The binder covers a patch of a DUF4440 domain-containing protein where a helix lies beside a set of strands. This surface offers aliphatic side chains, exposed backbone and a scattering of polar and charged groups. The binder is a nanobody, numbered sequentially along its chain rather than by an antibody scheme. Every structure and every effect on binding described here is a computed prediction, not a measurement.

Target sequence: MNNAIDDNKSTPQQEILSLLIRWQEGVSAGNVDKICSLYAHDAALWGTFTTKQRITNPAIRTYFEELLTHQACSVHIIENYLRYFDNTAVCSGLYTFLLKDGDNEKSVAARFSITLHCRNGEWLIVEHHSSKC

Starting nanobody: QVQLVETGGGLVQAGGSLRLSCAASGNISNLLQMGWFRQAPGKQRELVAAIFRNGLALYADSVKGRFTISRDNTKGSVYLQMNSLKPEDTAVYYCAAFWRESLSHPKLYWGRGTQVTVSS

Structure prediction before any mutation:
């Protein structure tokens, strides 16, 4: 669909899917700056690997720094369901973290719900909840 | 078990086109996300494109506008139409699929890969 339309124009769906791929690639590359840039200044995170809510940008950054102390960490979005409500969107689905430390590898599937808000033409994560399956 | 069989790789001149196909075997109702990754010599395997069961597609920035992914959920097949090929697209292309082993344990499966070579 989007390939048949004006190159200069992206839909909210395209922008949000692009954000999700940047989040996935940020985690998989261990790039905390890239990951954190996707979160709004007032975002809240309930991360997969903690019971502690992170409600400031530094707290969210610390969560990902701790997650990325594994020798390798990647994440693969498997299912998504995206809904729009004006300048707000909710994306829910399933992703799997692949964690490696030495010879130990494990896969952790998690259910997620991400709420996004469009601010000054930019979609940002304002709420992210993730729980292990 | 699930098997993924790729076809369509080969040698093509820059600017040309190729179409990759991948068929999954097994219980296709358990297939989730399918996609294509590629690996050039000396580089990490990277995502090229992925497509979800609902038809939504994701593309790496380097291929957006040139490649199109599609899937046939009834056949368990995924396709990659590659247009305007460049020498930097040269790589082994791998079909990948997530398969639901149980509600909590999706598993990633890989095909054997197919070589795509783009000559200048």

At the start, side chains from all three of the binder's CDR loops gather around the target's Ile78, on the strand that includes His76 through Asn80. The binder's Leu47, Leu56 and Leu58 cover the target helix at Leu17 and Ile21. Each trial edits the parent, meaning the best binder design so far.

The first trial changes Asn54 to Asp in CDR2, where the amide donates a hydrogen bond to the backbone of the target's Asn80. The variant scores below the parent and cannot be placed reliably on the target. Aspartate cannot donate that bond, and its negative charge may be unwelcome near the target's Glu79.

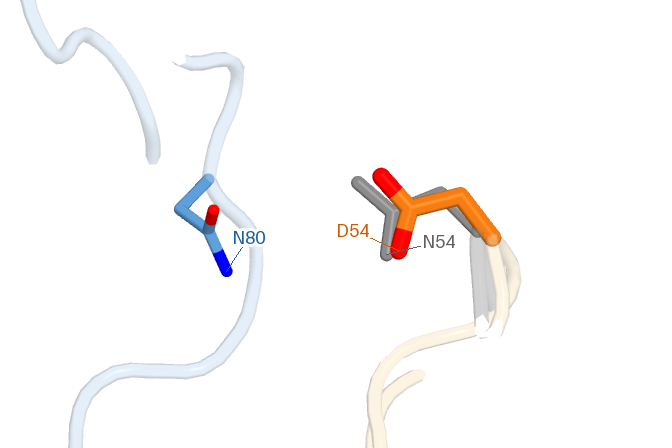
Asn54 to Asp, laid onto the parent's pose beside target Asn80, with the old side chain gray, the new one orange and the target blue. In every panel, a dashed line is a polar contact in that particular model; some don't hold up in repeat predictions, and the text doesn't count them.

Phe52 to Tyr adds a hydroxyl to a CDR2 ring that lies along the target strand from Ile77 to Asn80. This scores below the parent, with no dependable binding geometry. The site may lack room for a longer side chain, or a partner for the hydroxyl.

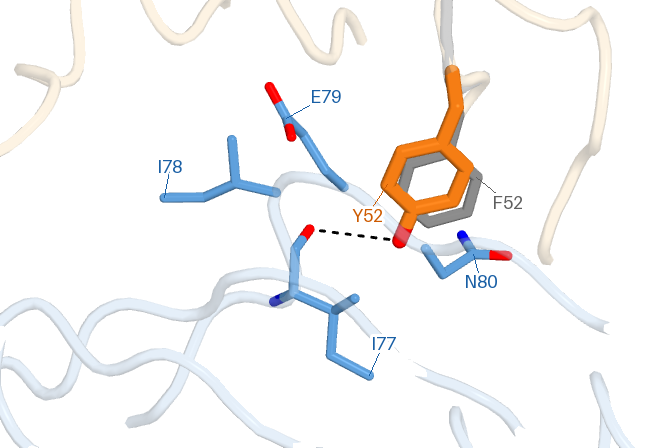
Phe52 to Tyr, with target Ile77, Ile78, Glu79 and Asn80.

The next trial combines Phe52 to Tyr with Leu58 to Ile and Arg100 to Gly. In the parent, Phe52 lies on the strand, Leu58 touches target Leu17 and Ile21, and Arg100 in CDR3 forms a salt bridge with target Glu79. The combination scores below the parent, and its placement is uncertain. The tyrosine was already unfavorable alone, so little can be concluded about the other edits.

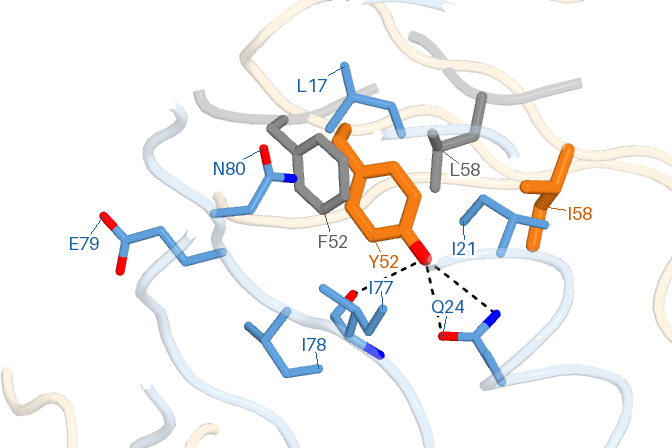
Phe52 to Tyr and Leu58 to Ile, with target Leu17, Ile21, Gln24 and Ile77 through Asn80.

Asn54 to Ser, Phe98 to Val and Arg100 to Gly all shorten side chains. The originals respectively bond to the target's Asn80 backbone, rest on its His76 and Ile78, and pair with its Glu79. Together the edits score below the parent and yield no trustworthy pose. Removing so much material plausibly leaves the strand poorly covered, though no single edit can be blamed.

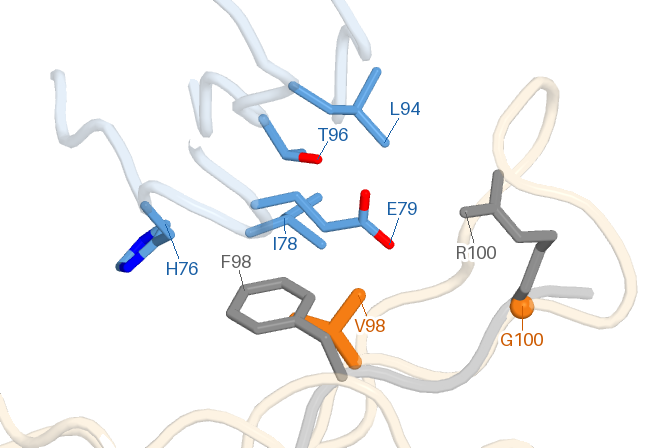
Phe98 to Val and Arg100 to Gly, with target His76, Ile78, Glu79, Leu94 and Thr96.

Another trial makes Leu32 to Ile, Leu58 to Phe and Arg100 to Lys. Leu32 in CDR1 touches target Ile78, Leu58 meets the helix, and Arg100 supplies the salt bridge. The result scores below the parent, without a settled position on the target. Each edit preserves hydrophobicity or charge, which suggests that shape or reach matters at one or more of these sites.

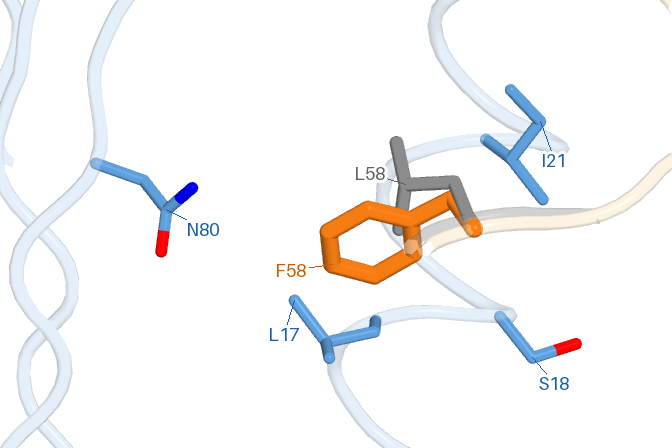
Leu58 to Phe, laid onto the parent's pose, with target Leu17, Ser18, Ile21 and Asn80.

Phe98 to Gln replaces the CDR3 ring that rests against target His76 and Ile78. It scores below the parent, and its contacts cannot be assigned with confidence. A flexible, polar amide is probably a poor substitute for a broad nonpolar face over these side chains.

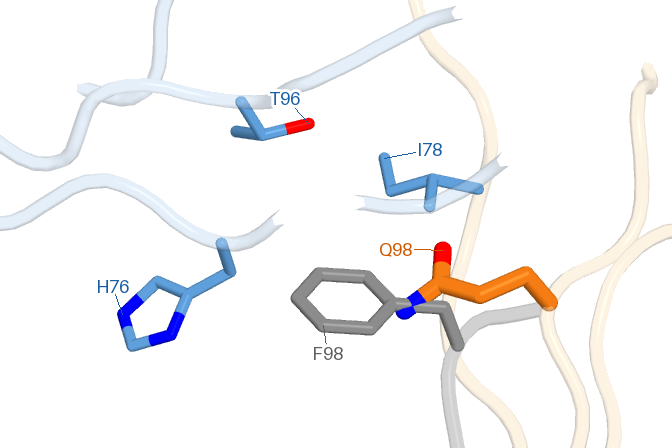
Phe98 to Gln, with target His76, Ile78 and Thr96.

In CDR1, Gln33 to Thr alters a residue that hydrogen-bonds to the backbone of target Ile77 and leans on Ile78. The edit scores below the parent and leaves the pose unresolved. Threonine can also form hydrogen bonds, but with this parent's other side chains around it, it may be too short to reach the strand.

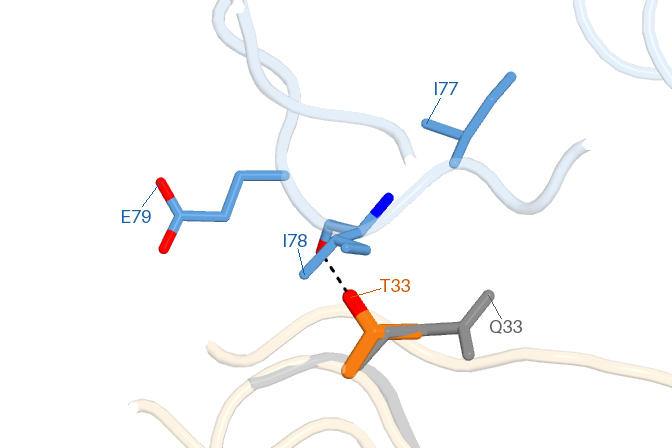
Gln33 to Thr, with target Ile77, Ile78 and Glu79.

Leu32 to Lys, Leu58 to Tyr and Ser104 to Asn change the residues touching the target's Ile78, helix and Cys133, respectively. This set scores below the parent, and no reliable complex emerges. A charge beside Ile78 or a bulky ring against the helix could be responsible, but the trial does not separate them.

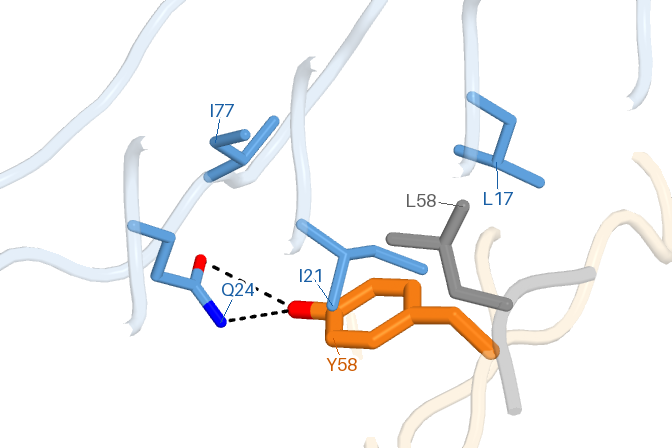
Leu58 to Tyr, with target Leu17, Ile21, Gln24 and Ile77.

Leu56 to Gln puts an amide at a CDR2 position that touches target Leu17. The variant scores above the parent and takes its place. Gln56 keeps the Leu17 contact and adds a hydrogen bond to target Asn80. Glutamine seems suited to this boundary between helix and strand, since its methylene groups can cover a hydrophobic neighbor while its tip reaches a polar one.

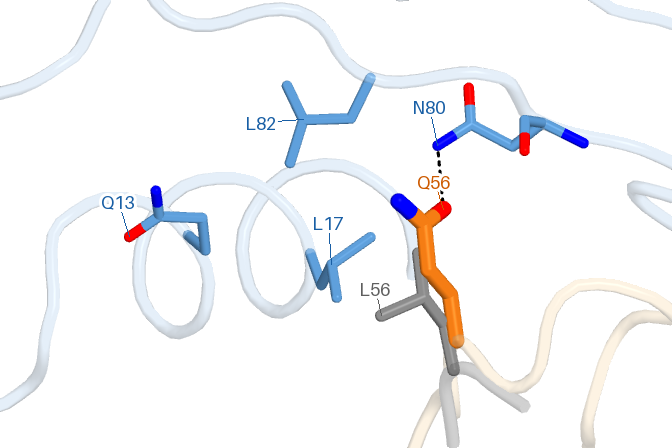
Leu56 to Gln, with target Gln13, Leu17, Asn80 and Leu82.

With Gln56 carried forward, Leu108 to Arg lengthens a CDR3 residue that only grazes target His76. It scores below the parent. The arginine lies against His76 and hydrogen-bonds to it, but the binder's framework Phe37 loses its own contact with that histidine, and Gln56 loses its bond to target Asn80. The local gain apparently fails to repay the losses elsewhere.

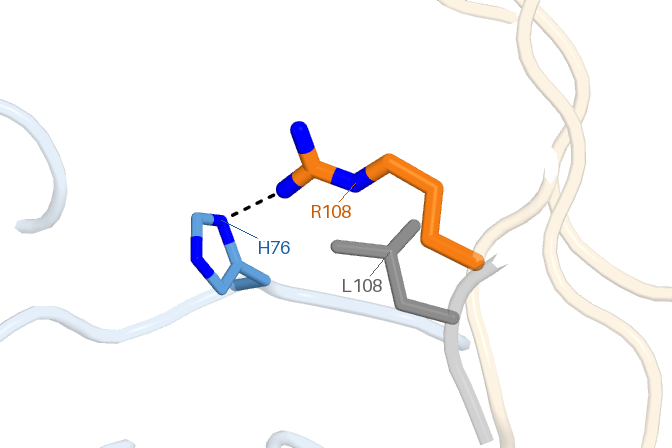
Leu108 to Arg, with target His76.

Leu32 to Asn, Asn54 to Leu and Ser104 to Gly come together. Leu32 sits on target Ile78, Asn54 bonds to the target's Asn80 backbone, and Ser104 now just brushes target Ala109 and Cys133. The variant scores far below the parent, with no credible placement. Swapping polar and nonpolar character at positions 32 and 54 may mismatch both sites, and glycine may loosen CDR3, but their separate effects are unknown.

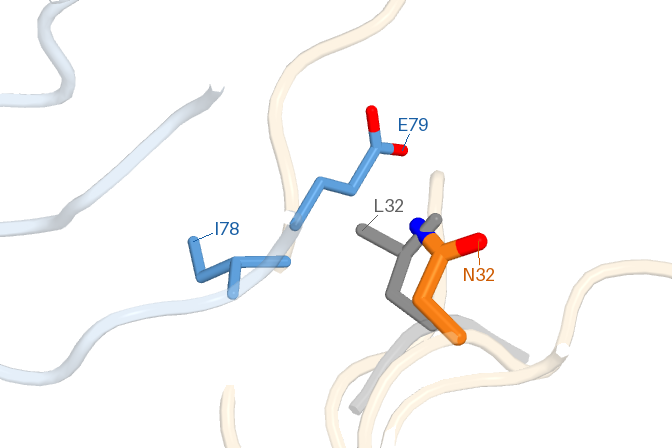
Leu32 to Asn, with target Ile78 and Glu79.

Phe52 to Trp enlarges the ring lying along target Ile77 through Asn80. This single edit scores far below the parent, and the binder finds no well-defined pose. Taken with the tyrosine result, it suggests that space against the strand is limited.

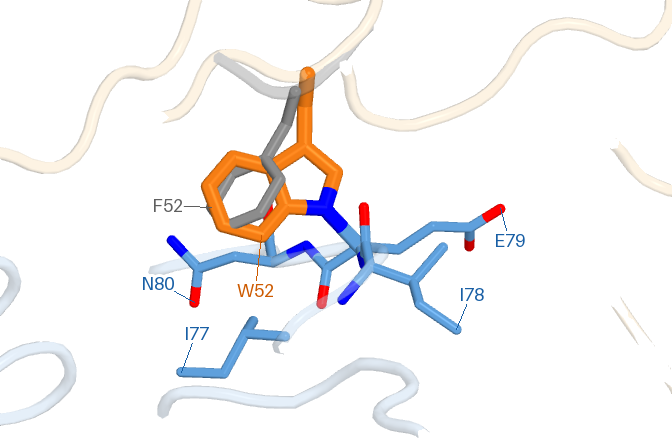
Phe52 to Trp, with target Ile77, Ile78, Glu79 and Asn80.

The next trial joins Leu32 to Lys, Ser104 to Asn and Leu108 to His. Of the old residues, Leu32 rests on target Ile78, while Ser104 skims target Ala109 and Cys133 and Leu108 skims target His76. The design scores far below the parent, and its contacts are uncertain. Every variant with a polar residue at position 32 has fared poorly, hinting that Ile78 prefers a nonpolar neighbor, although none tests that edit alone.

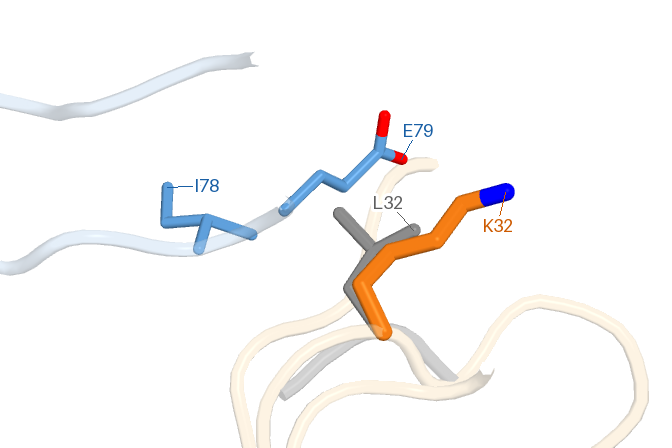
Leu32 to Lys, laid onto the parent's pose, with target Ile78 and Glu79.

Phe52 to Leu trades the ring on target Ile77 through Asn80 for a smaller, branched side chain. It scores far above the parent and is carried forward. Leu52 touches the same strand residues, while contacts shift around it. In the binder's framework, Leu47 reaches target Glu25 and Asp61 forms a salt bridge with target Arg22, and in CDR2 Gln56 settles against target Asn80. Meanwhile, Arg100 loses its salt bridge to target Glu79, and Pro106 leaves target Ile78. Leucine probably lets the binder seat better against the helix, an explanation by size that also fits tyrosine and tryptophan.

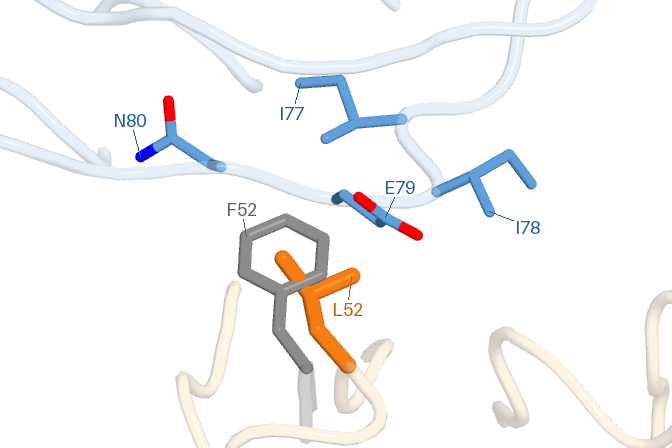
Phe52 to Leu, with target Ile77, Ile78, Glu79 and Asn80.

On this parent, Gln33 to Thr, Pro106 to Ile and Leu108 to Arg are made together. Gln33 bonds to the target's Ile77 backbone and touches its Ile78. Pro106 in CDR3 lies on target Thr96 and Ala109 and makes a backbone hydrogen bond to target Ser107, while Leu108 now rests on target Leu98. The combination scores above the parent, and all three edits are kept.

Thr33 bonds to the backbone of both Ile77 and Ile78 on the target and still leans on Ile78. Ile106 retains the proline's contacts and adds target Ile78, and Arg108 bonds to target His76 while staying on Leu98. The binder gives up the bonds from Asn54 and His105 to the target backbone at Asn80 and Ser107, as well as the contact between its Phe98 and the target's Leu98. Thr33 and Arg108 each scored below earlier parents when tried alone. The seating that comes with Leu52 may suit them better, or Ile106 may outweigh their cost, so the credit belongs to the set.

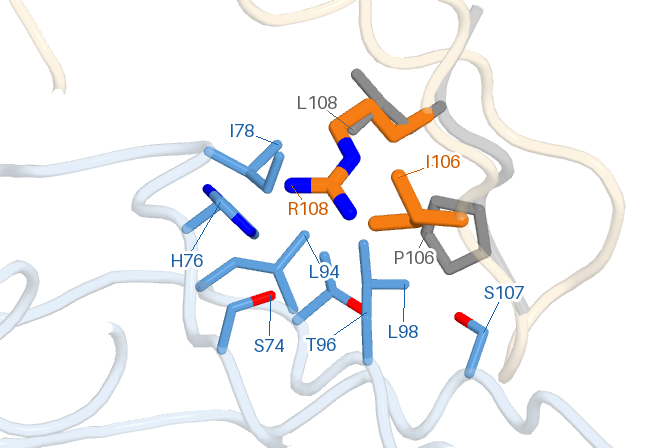
Pro106 to Ile and Leu108 to Arg, with target residues including His76, Ile78, Thr96, Leu98 and Ser107.

Leu58 to Met changes a CDR2 residue that now touches target Leu17, Ile21 and Ile77. The variant scores about level with the parent, so leucine stays. Methionine reaches the same residues, while Ile106 loses touch with target Ala109. The site appears to accept a flexible hydrophobic side chain of similar volume.

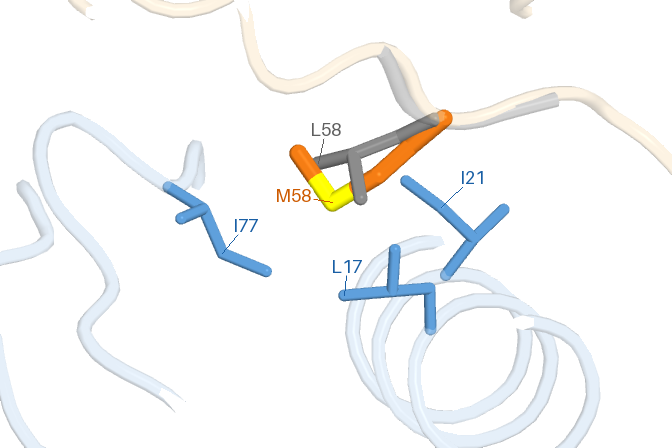
Leu58 to Met, with target Leu17, Ile21 and Ile77.

Leu103 to Arg places a charge at a CDR3 position with only glancing contact to target Ala109 and Cys133. It scores much the same as the parent and is not kept. The arginine merely brushes Cys133, so this position is probably too peripheral for its chemistry to matter much.

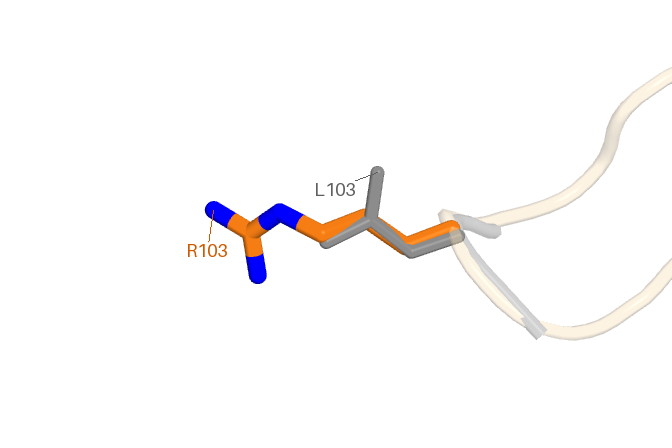
Leu103 to Arg, with no target residue close enough to be drawn.

Leu32 to Phe puts a ring in place of the leucine resting on target Ile78. The result scores on a par with the parent, which stays unchanged. Phe32 covers target Glu79 as well as Ile78, Asn54 regains its bond to the target's Asn80 backbone, and Ile106 reaches target Leu94. A larger hydrophobic residue seems to fit, but the contacts do not explain why these additions bring no gain.

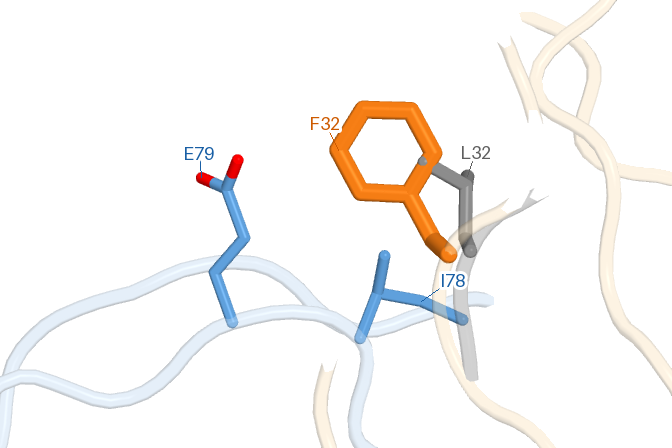
Leu32 to Phe, with target Ile78 and Glu79.

The best design overall carries Gln33 to Thr, Phe52 to Leu, Leu56 to Gln, Pro106 to Ile and Leu108 to Arg. It scores far above the starting nanobody, and its interface is predicted with confidence.

Final sequence: QVQLVETGGGLVQAGGSLRLSCAASGNISNLLTMGWFRQAPGKQRELVAAILRNGQALYADSVKGRFTISRDNTKGSVYLQMNSLKPEDTAVYYCAAFWRESLSHIKRYWGRGTQVTVSS

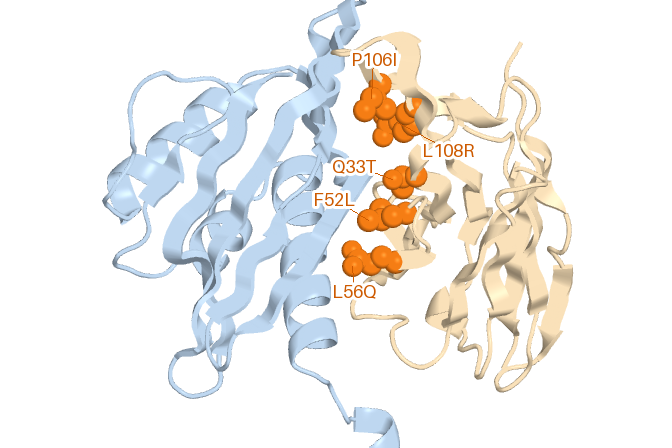
The whole final complex, with the target pale blue, the binder pale orange and the side chains that differ from the start as orange spheres.

The predictions favor a binder that surrounds the target's Ile78 with nonpolar side chains, here Leu32, Leu52, Phe98 and Ile106. The clearest preference is at binder position 52, where leucine does better than every aromatic residue tried, whereas position 32 accepts leucine or phenylalanine. Against the target helix, the favored design places Leu47 and Leu58, with methionine an even alternative at 58. Framework residues add polar support, with Asp61 pairing with target Arg22 and Lys64 bonding to target Ser18.

Along the strands, the predictions favor well-placed hydrogen bonds. Gln56, reaching target Asn80, is supported by a single edit. Thr33 on the target backbone and Arg108 on target His76 are supported only together with Ile106, in a binder that already has Leu52. The CDR3 backbone at positions 104 and 106 also bonds to target Ala109 and Ser107.

The predictions argue against larger rings at binder position 52, aspartate at 54 and glutamine at 98, and less certainly against polar residues at 32 and aromatic ones at 58. The salt bridge to target Glu79 can be given up for a better overall fit, and an added contact does not by itself mean stronger predicted binding.